Side-chain choices in an antibody Fv against an MmcQ/YjbR family protein

The target is an MmcQ/YjbR family DNA-binding protein from Vibrionaceae. Its site is mostly helical, with a few loop residues, and mixes acidic side chains with aromatic and aliphatic ones.

Target sequence: MCDEESRVIRNEYIDYLLAKPCCEDSFPFGPEAHVFKVFNKMFALIGYRNEQLSITLKAAPEDVTFLTEEFTSIERGYHMNKKHWITITPSSDITVSMIEAWIDDSYSLVTSKLTKLEKSQIKK

Starting antibody Fv: VH: QITLKESGPTLVKPTQTLTLTCTFSGFSLSRGTVRLSWIRQPPGKALEWLASIHSTDFKVYNPSLKSRLTVTKDTSKNQVVLTMTNMDPVDTATYYCARVGYFNLDYWGQGTLVTVSS VL: DIQMTQSPSSLSTSVGDRVTITCRASQDVDDYVAWYQQKPGKAPKLLIYDADTLQSGVASRFSGSGSGTDFTFTISSLQPEDVATYFCQQKYSYPSTFGQGTKLEIK

Modelled complex:
């Protein structure tokens, strides 16, 4: 895999994730695992599996079931609650807009569980 | 005010293709986490989810009906269109469109009865 | 597909009575169950989601409970305007599926 191509694709998704209101990023598991949180609740992880870029997102259980059945490049979350998380290896059958939609869904799932005070800070 | 309304033919012959339009107002399918779903209810039977379309044009279909269904959207007209091929009398049902907000079917159209008979 | 089985299929009670409707999933769905009300000739209305969370704007006499496979929907004191069909939905596994409904009437 070309290291430059992988880095460009990763940076585009990092920028999209960082644009989410109140998003904070960190590397709690070392430089190969980039974690994105809102009010200390994780909604995304960018990393590598088998030398390929991976994106781990929270999803509704019905979506976890659907996506893992429909796309071979999507698995239940690695080292995560398998009911609520998916791990995506970007591939030719998955578009940027689809991944952005799933990022939006993950962020909304996590923010839907925030306190009223926390939600108000996101909506300003 | 969020509203949805289904429109299309009320009588369809077996083997014909059904086309239904959902026209909505009070929200947009241009961006965000909002989805629009199609659900049907045969007379006296349970509701059955058919398909959903996301604001980014991502589409999900009930696997038992996937080969017969197509959903598309026109965000400039605030419309979503469902196409269902090879209609059969067992497909007689009230067809609803509904909004999925925060992953729940929170607003529904009034429904349209589609009868399939010769 | 996960089947949702409601009980009873119909119910006739008096104003002021407590109403209980159950929904049983064919396999574990955690708490990913919603309840809907559908009045005759009207669109369905979401009442409860995540098994026990009341939708905004819904009267407090409606409630839900349960997890796993057994779920209960309750009207604490039946009102005349509650005449409707009630149904559950699981949102745990694709495809999402609904119960067959419980028709509620006033004696």
């Amino acid at each position: 895999m070309c290291d430059e191509e992988s880095r460009v694709i990763r940076n585009e998704y990092i920028d999209y994730l960082l644009a989410k209101p109140c998003c904070e990023d960190s590397f709690p598991f070392g430089p190969e695992a980039h974690v994105f949180k809102v009010f200390n609740k994780m909604f995304a992880l960018i990393g590598y599996r088998n030398e390929q870029l991976s994106i781990t997102l929270k999803a509704a259980p019905e979506d976890v079931t659907f996506l893992t059945e429909e796309f071979t490049s999507i698995e239940r979350g690695y080292h995560m609650n398998k009911k609520h998380w998916i791990t995506i290896t970007p591939s030719s059958d998955i578009t940027v807009s689809m991944i952005e939609a799933w990022i939006d869904d993950s962020y909304s799932l996590v923010t839907s569980k925030l306190t009223k005070l926390e939600k108000s800070q996101i909506k300003k | 005010q969020i509203t949805l309304k289904e429109s299309g033919p009320t009588l369809v012959k077996p083997t014909q293709t059904l086309t239904l339009t959902c026209t909505f107002s009070g929200f947009s399918l241009s961006r965000g986490t909002v989805r629009l779903s199609w659900i049907r209810q045969p007379p006296g039977k349970a509701l059955e989810w058919l398909a959903s379309i996301h604001s980014t044009d991502f589409k999900v279909y009930n696997p038992s009906l996937k080969s017969r269904l197509t959903v598309t959207k026109d965000t400039s007209k605030n419309q979503v269109v469902l196409t269902m091929t090879n209609m059969d009398p067992v497909d007689t049902a009230t067809y609803y469109c509904a909004r999925v907000g925060y992953f729940n079917l929170d607003y529904w159209g009034q429904g349209t009865l589609v009868t399939v008979s010769s | 597909d996960i089947q949702m089985t409601q009980s009873p299929s119909s119910l006739s009670t008096s104003v002021g009575d407590r109403v209980t409707i159950t929904c049983r999933a064919s396999q574990d769905v955690d708490d990913y169950v919603a309840w809907y009300q559908q009045k005759p000739g009207k669109a369905p209305k979401l009442l409860i989601y995540d098994a026990d969370t009341l939708q905004s704007g819904v009267a407090s006499r409606f409630s839900g409970s349960g997890s796993g496979t057994d779920f209960t929907f309750t009207i604490s004191s039946l009102q005349p305007e509650d005449v409707a069909t009630y149904f559950c939905q699981q949102k745990y596994s694709y495809p999402s599926t609904f119960g067959q409904g419980t028709k509620l009437e006033i004696k």

Nothing here has been measured: all structures and effects on binding are computed predictions. Binder residues carry the prefix H: for the heavy chain or L: for the light chain, and target residues have no prefix. Numbering runs sequentially along each chain and follows no antibody scheme. Each variant is made from the best design so far, called the reference, which at first is the starting Fv.

With leucine in place of L:Tyr92, in CDR-L3, predicted binding is about maintained. The tyrosine rests against Pro61 and Lys83, and its backbone hydrogen-bonds to that of Glu62. Leucine keeps the Pro61 contact and the backbone bond but gives up Lys83, while elsewhere H:Tyr102 gains a contact with Ser112. Loss and gain may offset each other. The reference is unchanged.

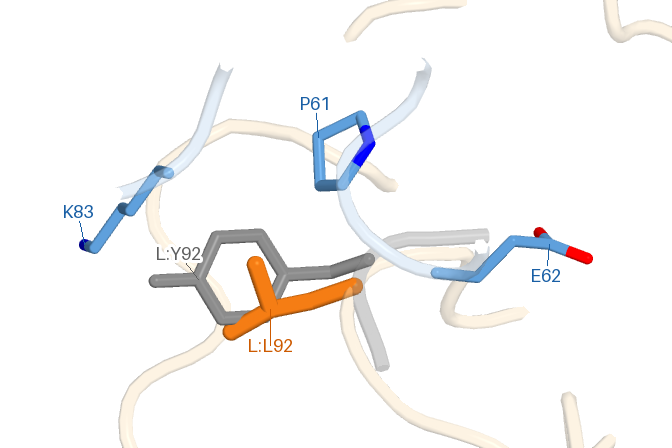
Leucine (orange) in place of L:Tyr92 (gray), with the target's Pro61, Glu62 and Lys83 in blue. Only one of the repeated predictions is pictured each time, with dashes for its possible hydrogen bonds; the text goes by what most predictions agree on, which may be fewer bonds.

Benchmarked against the reference, the variant with methionine in place of H:Val60, in CDR-H2, ranks higher for predicted binding. Both side chains lie against Phe66, so no new partner accounts for the gain. The longer, more flexible methionine may fit the aromatic ring better than branched valine does. This variant becomes the reference.

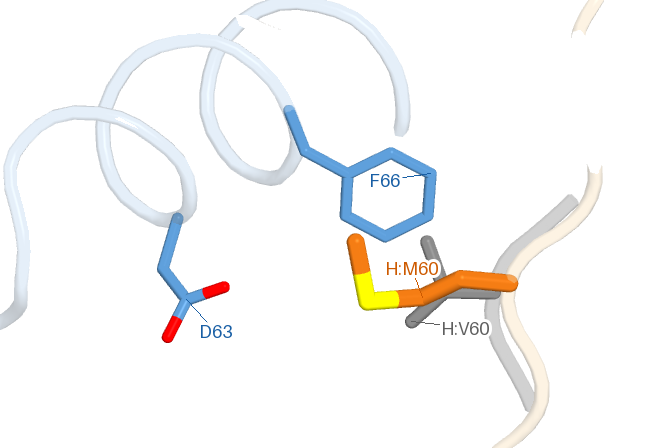
Methionine in place of H:Val60, with the target's Asp63 and Phe66.

In comparison to the reference, the binder carrying leucine in place of H:Phe58, glutamate in place of L:Asp30 and phenylalanine in place of L:Tyr92 shows a gain in predicted affinity. In CDR-H2, H:Phe58 meets Phe66, Leu67, Phe71, Met98 and Trp102, whereas leucine keeps only Phe66 and Phe71. In CDR-L1, the longer acid trades a salt bridge with Lys83 for a hydrogen bond to His84. L:Phe92 holds Pro61, Lys83 and the backbone bond to Glu62 without a hydroxyl. Elsewhere, H:Thr56 shifts from Ala101 to Met98, and H:His54 loses its hold on Ala101 and Asp105. These contacts do not readily explain the gain, and no single mutation can take the credit. All three are carried forward.

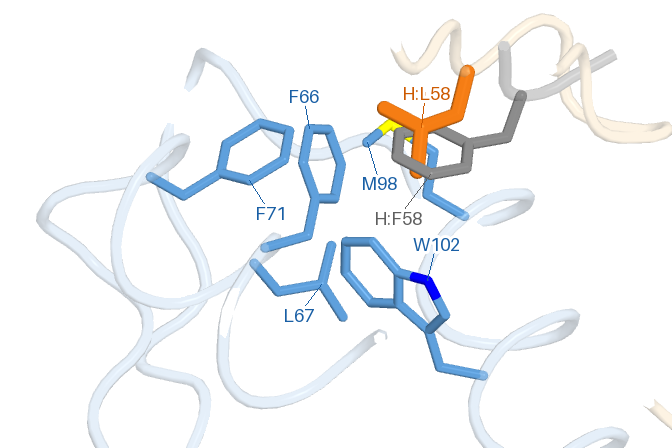
Leucine in place of H:Phe58, with the target's Phe66, Leu67, Phe71, Met98 and Trp102.

Here asparagine in place of H:Tyr102, in CDR-H3, is examined together with glycine in place of L:Asp50, in CDR-L2. Modelled binding is enhanced by the pair. Neither residue at H:102 makes lasting contact with the target, and glycine gives up the aspartate's salt bridge with Lys113, so the contacts leave the result unexplained. Shedding a negative charge may help against an acidic site, but the two mutations are not tested separately. Both enter the reference.

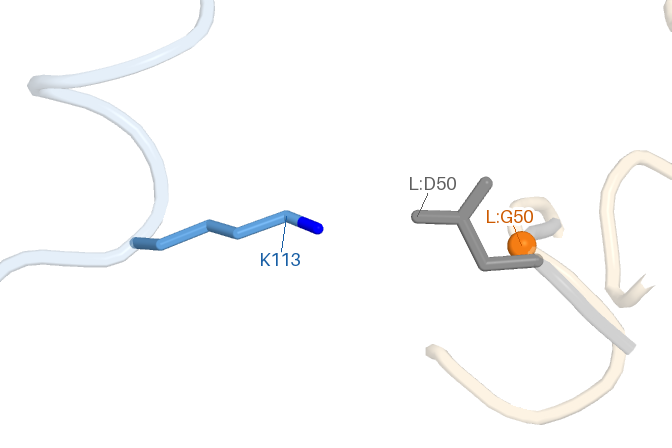
Glycine in place of L:Asp50, with the target's Lys113.

Upon putting threonine in place of H:Met60, the complex is predicted to form less readily. Threonine still touches Phe66, but it is short and branched like valine, and more polar. Taken together, the three residues suggest that this ring prefers a long, nonpolar partner. Methionine stays.

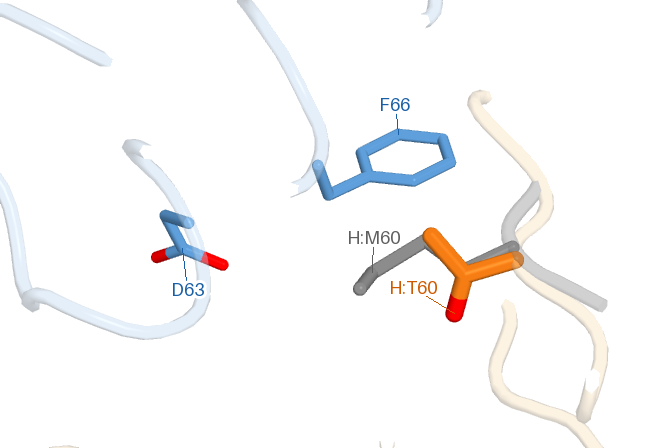
Threonine in place of H:Met60, with the target's Asp63 and Phe66.

With arginine in place of L:Glu30, binding is expected to be greatly reduced. A hydrogen bond to His84 persists, but a positive charge now sits close to Lys83, and the salt bridge between framework residue H:Lys66 and Glu70 is lost. Repulsion is a likely cause: even on an acidic target, a side chain must suit its nearest charged neighbour. The reference keeps glutamate.

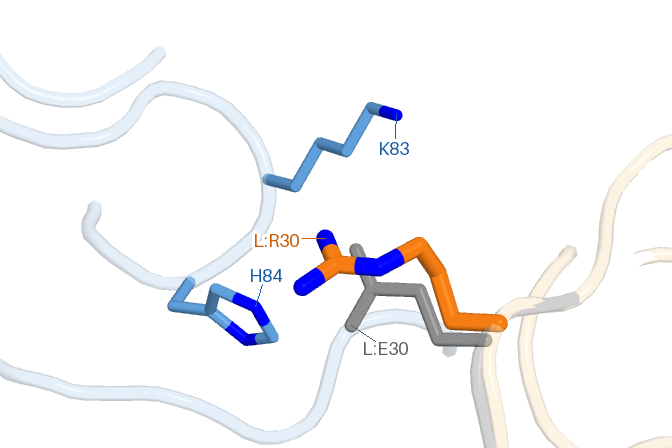
Arginine in place of L:Glu30, with the target's Lys83 and His84.

Set against the reference, the variant with threonine in place of L:Tyr94, in CDR-L3, ranks far lower for computed binding. The tyrosine lies against Thr65 and Phe66 and makes a backbone hydrogen bond to Thr65. Threonine loses all of this and only grazes Glu62, probably because it is too short to cover that stretch of helix. Tyrosine is retained.

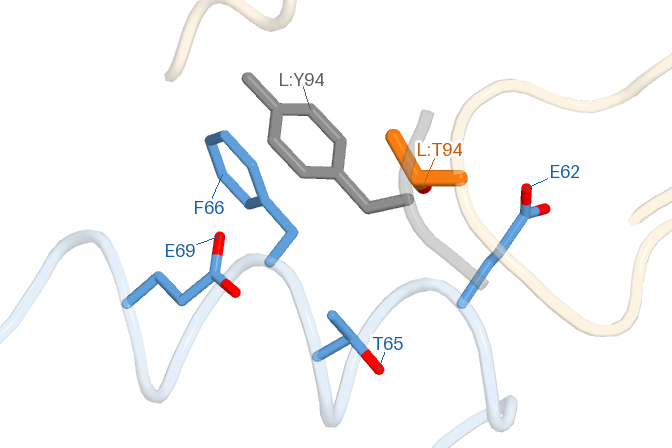
Threonine in place of L:Tyr94, with the target's Glu62, Thr65, Phe66 and Glu69.

Compared with the reference, the binder carrying leucine in place of L:Phe92 shows a large loss of predicted affinity. Leucine again keeps Pro61 and the backbone bond to Glu62 while losing the packing against Lys83, and a new salt bridge from L:Glu30 to that lysine does not rescue it. Yet leucine is tolerated here in the starting design, so the lost contact cannot be the whole reason. The ring's value seems to depend on the rest of the binder, which now lacks, for example, the H:Tyr102 that may compensate in the earlier variant. Phenylalanine stays.

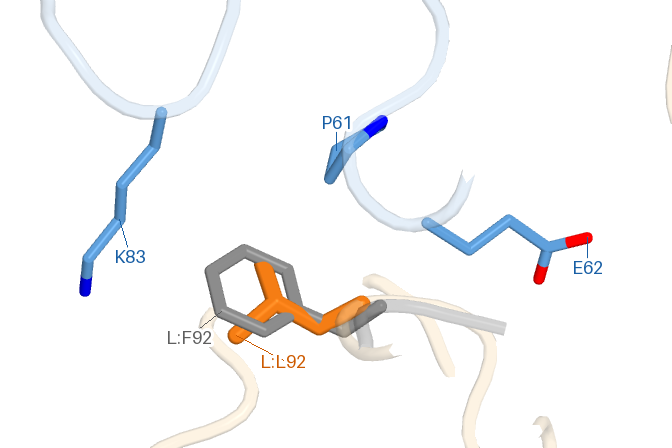
Leucine in place of L:Phe92, with the target's Pro61, Glu62 and Lys83.

Here valine in place of H:Thr56, in CDR-H2, is examined. Predicted binding is essentially unaffected by it. Exchanging a hydroxyl for a methyl group adds Ser97 and Ala101 to the existing Met98 contact, and H:Leu58 now reaches Trp102. Broader contact evidently need not mean a better design. The reference keeps threonine.

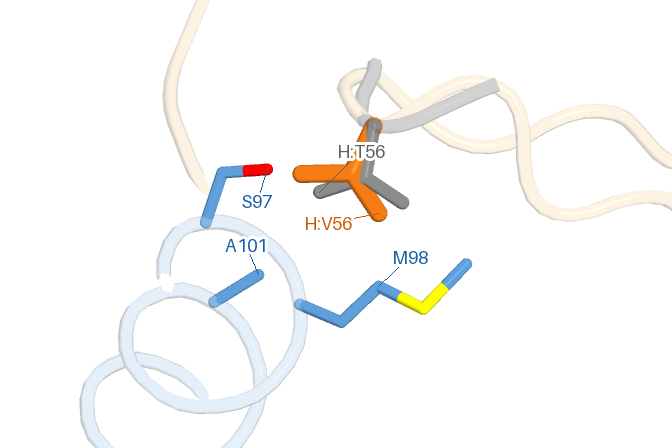
Valine in place of H:Thr56, with the target's Ser97, Met98 and Ala101.

Upon introducing phenylalanine in place of H:Leu58, asparagine in place of L:Ser93 and phenylalanine in place of L:Ser96, the complex is predicted to form much less readily. The restored ring at H:58 keeps Phe66 and reaches Leu67 and Trp102, but loses Phe71. In CDR-L3, where both serines make only marginal contact, L:Asn93 gains a hydrogen bond to Thr65, while L:Phe96 merely brushes Glu62. L:Tyr94 loses its backbone bond to Thr65, H:His54 bonds to Asp105, and H:Thr56 moves from Met98 back to Ala101. Added bulk may disturb CDR-L3, but the blame cannot be assigned to one mutation. None is kept.

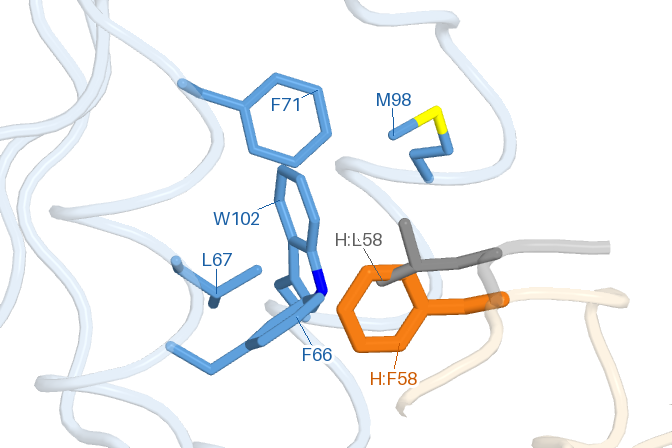
Phenylalanine in place of H:Leu58, with the target's Phe66, Leu67, Phe71, Met98 and Trp102.

With alanine in place of H:Thr33, in CDR-H1, modelled binding is reduced. Threonine sits against both Asp104 and Asp105, whereas alanine reaches only Asp105. The smaller side chain probably leaves a gap beside this helix, and the reference keeps threonine.

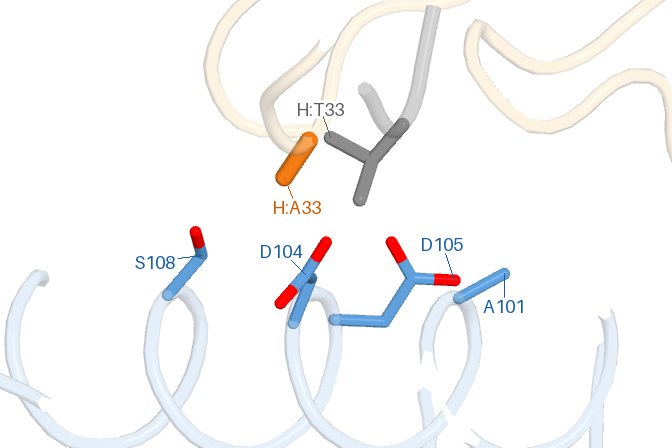
Alanine in place of H:Thr33, with the target's Ala101, Asp104, Asp105 and Ser108.

Benchmarked against the reference, the variant with serine in place of H:Phe103, in CDR-H3, ranks lower for predicted binding. The ring packs against Ala60, Asp105 and Leu109, while serine scarcely reaches Ala60 and Leu109. The salt bridge from H:Arg35 to Asp105 also disappears, which suggests that the ring both covers nonpolar surface and supports a neighbouring charge pair. Phenylalanine is retained.

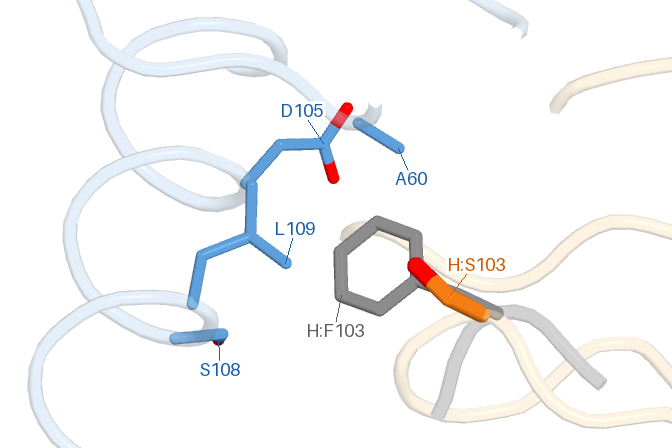
Serine in place of H:Phe103, with the target's Ala60, Asp105, Ser108 and Leu109.

In comparison to the reference, the binder carrying leucine in place of L:Tyr94 shows a loss of computed affinity. Leucine keeps Phe66 and leans on Glu62, but both the packing and the backbone bond with Thr65 go, as does the salt bridge from H:Lys66 to Glu70. The loss is milder than with threonine, plausibly because leucine still covers Phe66. Tyrosine stays.

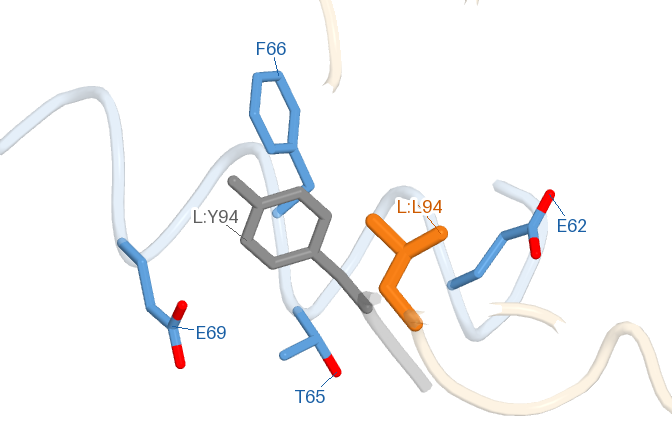
Leucine in place of L:Tyr94, with the target's Glu62, Thr65, Phe66 and Glu69.

Here tryptophan in place of H:His54, in CDR-H2, is examined. Predicted binding is enhanced by it. In the reference, histidine only skims Ala101 and Asp105, whereas the larger indole settles against Asp63 and Trp102. It probably fills space that histidine leaves open. This variant becomes the reference.

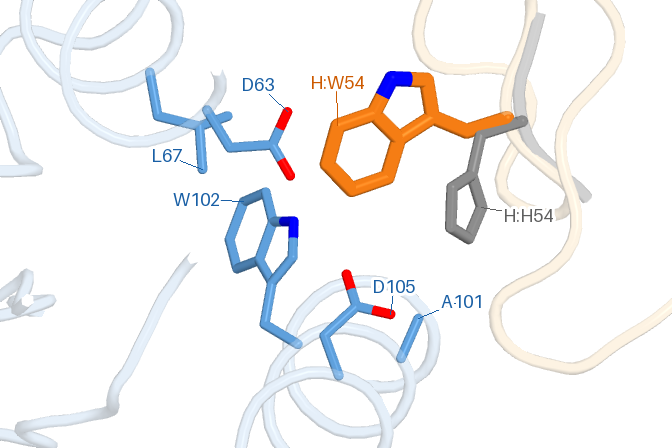
Tryptophan in place of H:His54, with the target's Asp63, Leu67, Ala101, Trp102 and Asp105.

That reference is the best design overall. It ranks far above the start for predicted binding, and its interface is modelled with confidence. Its mutations give it H:Trp54, H:Leu58, H:Met60, H:Asn102, L:Glu30, L:Gly50 and L:Phe92.

Final sequence: VH: QITLKESGPTLVKPTQTLTLTCTFSGFSLSRGTVRLSWIRQPPGKALEWLASIWSTDLKMYNPSLKSRLTVTKDTSKNQVVLTMTNMDPVDTATYYCARVGNFNLDYWGQGTLVTVSS VL: DIQMTQSPSSLSTSVGDRVTITCRASQDVEDYVAWYQQKPGKAPKLLIYGADTLQSGVASRFSGSGSGTDFTFTISSLQPEDVATYFCQQKFSYPSTFGQGTKLEIK

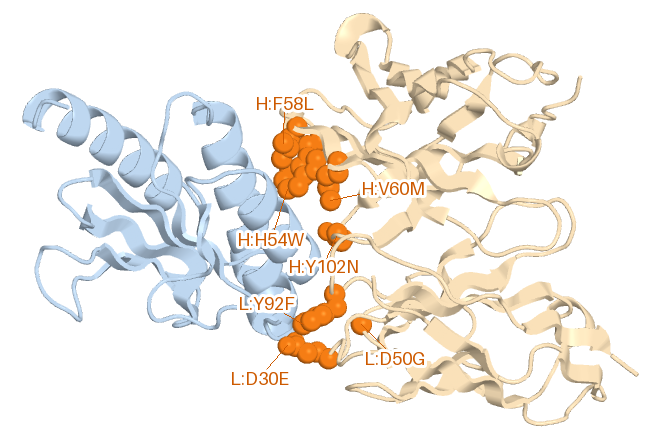
The whole final complex, with the target in pale blue, the binder in pale orange and the side chains that differ from the start as orange spheres.

Although the site is rich in acids, the predictions favor large aromatic or nonpolar side chains across much of it: tryptophan at H:54 against Asp63 and Trp102, methionine at H:60 on Phe66, tyrosine at L:94 over Thr65 and Phe66, and phenylalanine at H:103 against Asp105 and Leu109. In the improved binder they also favor a ring at L:92, beside Pro61 and Lys83. Leucine suffices at H:58, although it, H:Asn102 and L:Gly50 are supported only in combination with other mutations. H:56 accepts threonine or valine.

Among the polar positions, the predictions favor threonine over alanine at H:33 and glutamate over arginine at L:30. The modelled interface also retains the salt bridges from H:Arg35 to Asp63 and Asp105 and the hydrogen bonds from H:Arg31 to Tyr16 and from L:Tyr32 to His84, though no variant mutates these residues. The choices predicted to weaken binding, and so to be avoided, are a positive charge next to Lys83 and smaller side chains at H:33, H:60, H:103, L:94 and, in the improved binder, L:92.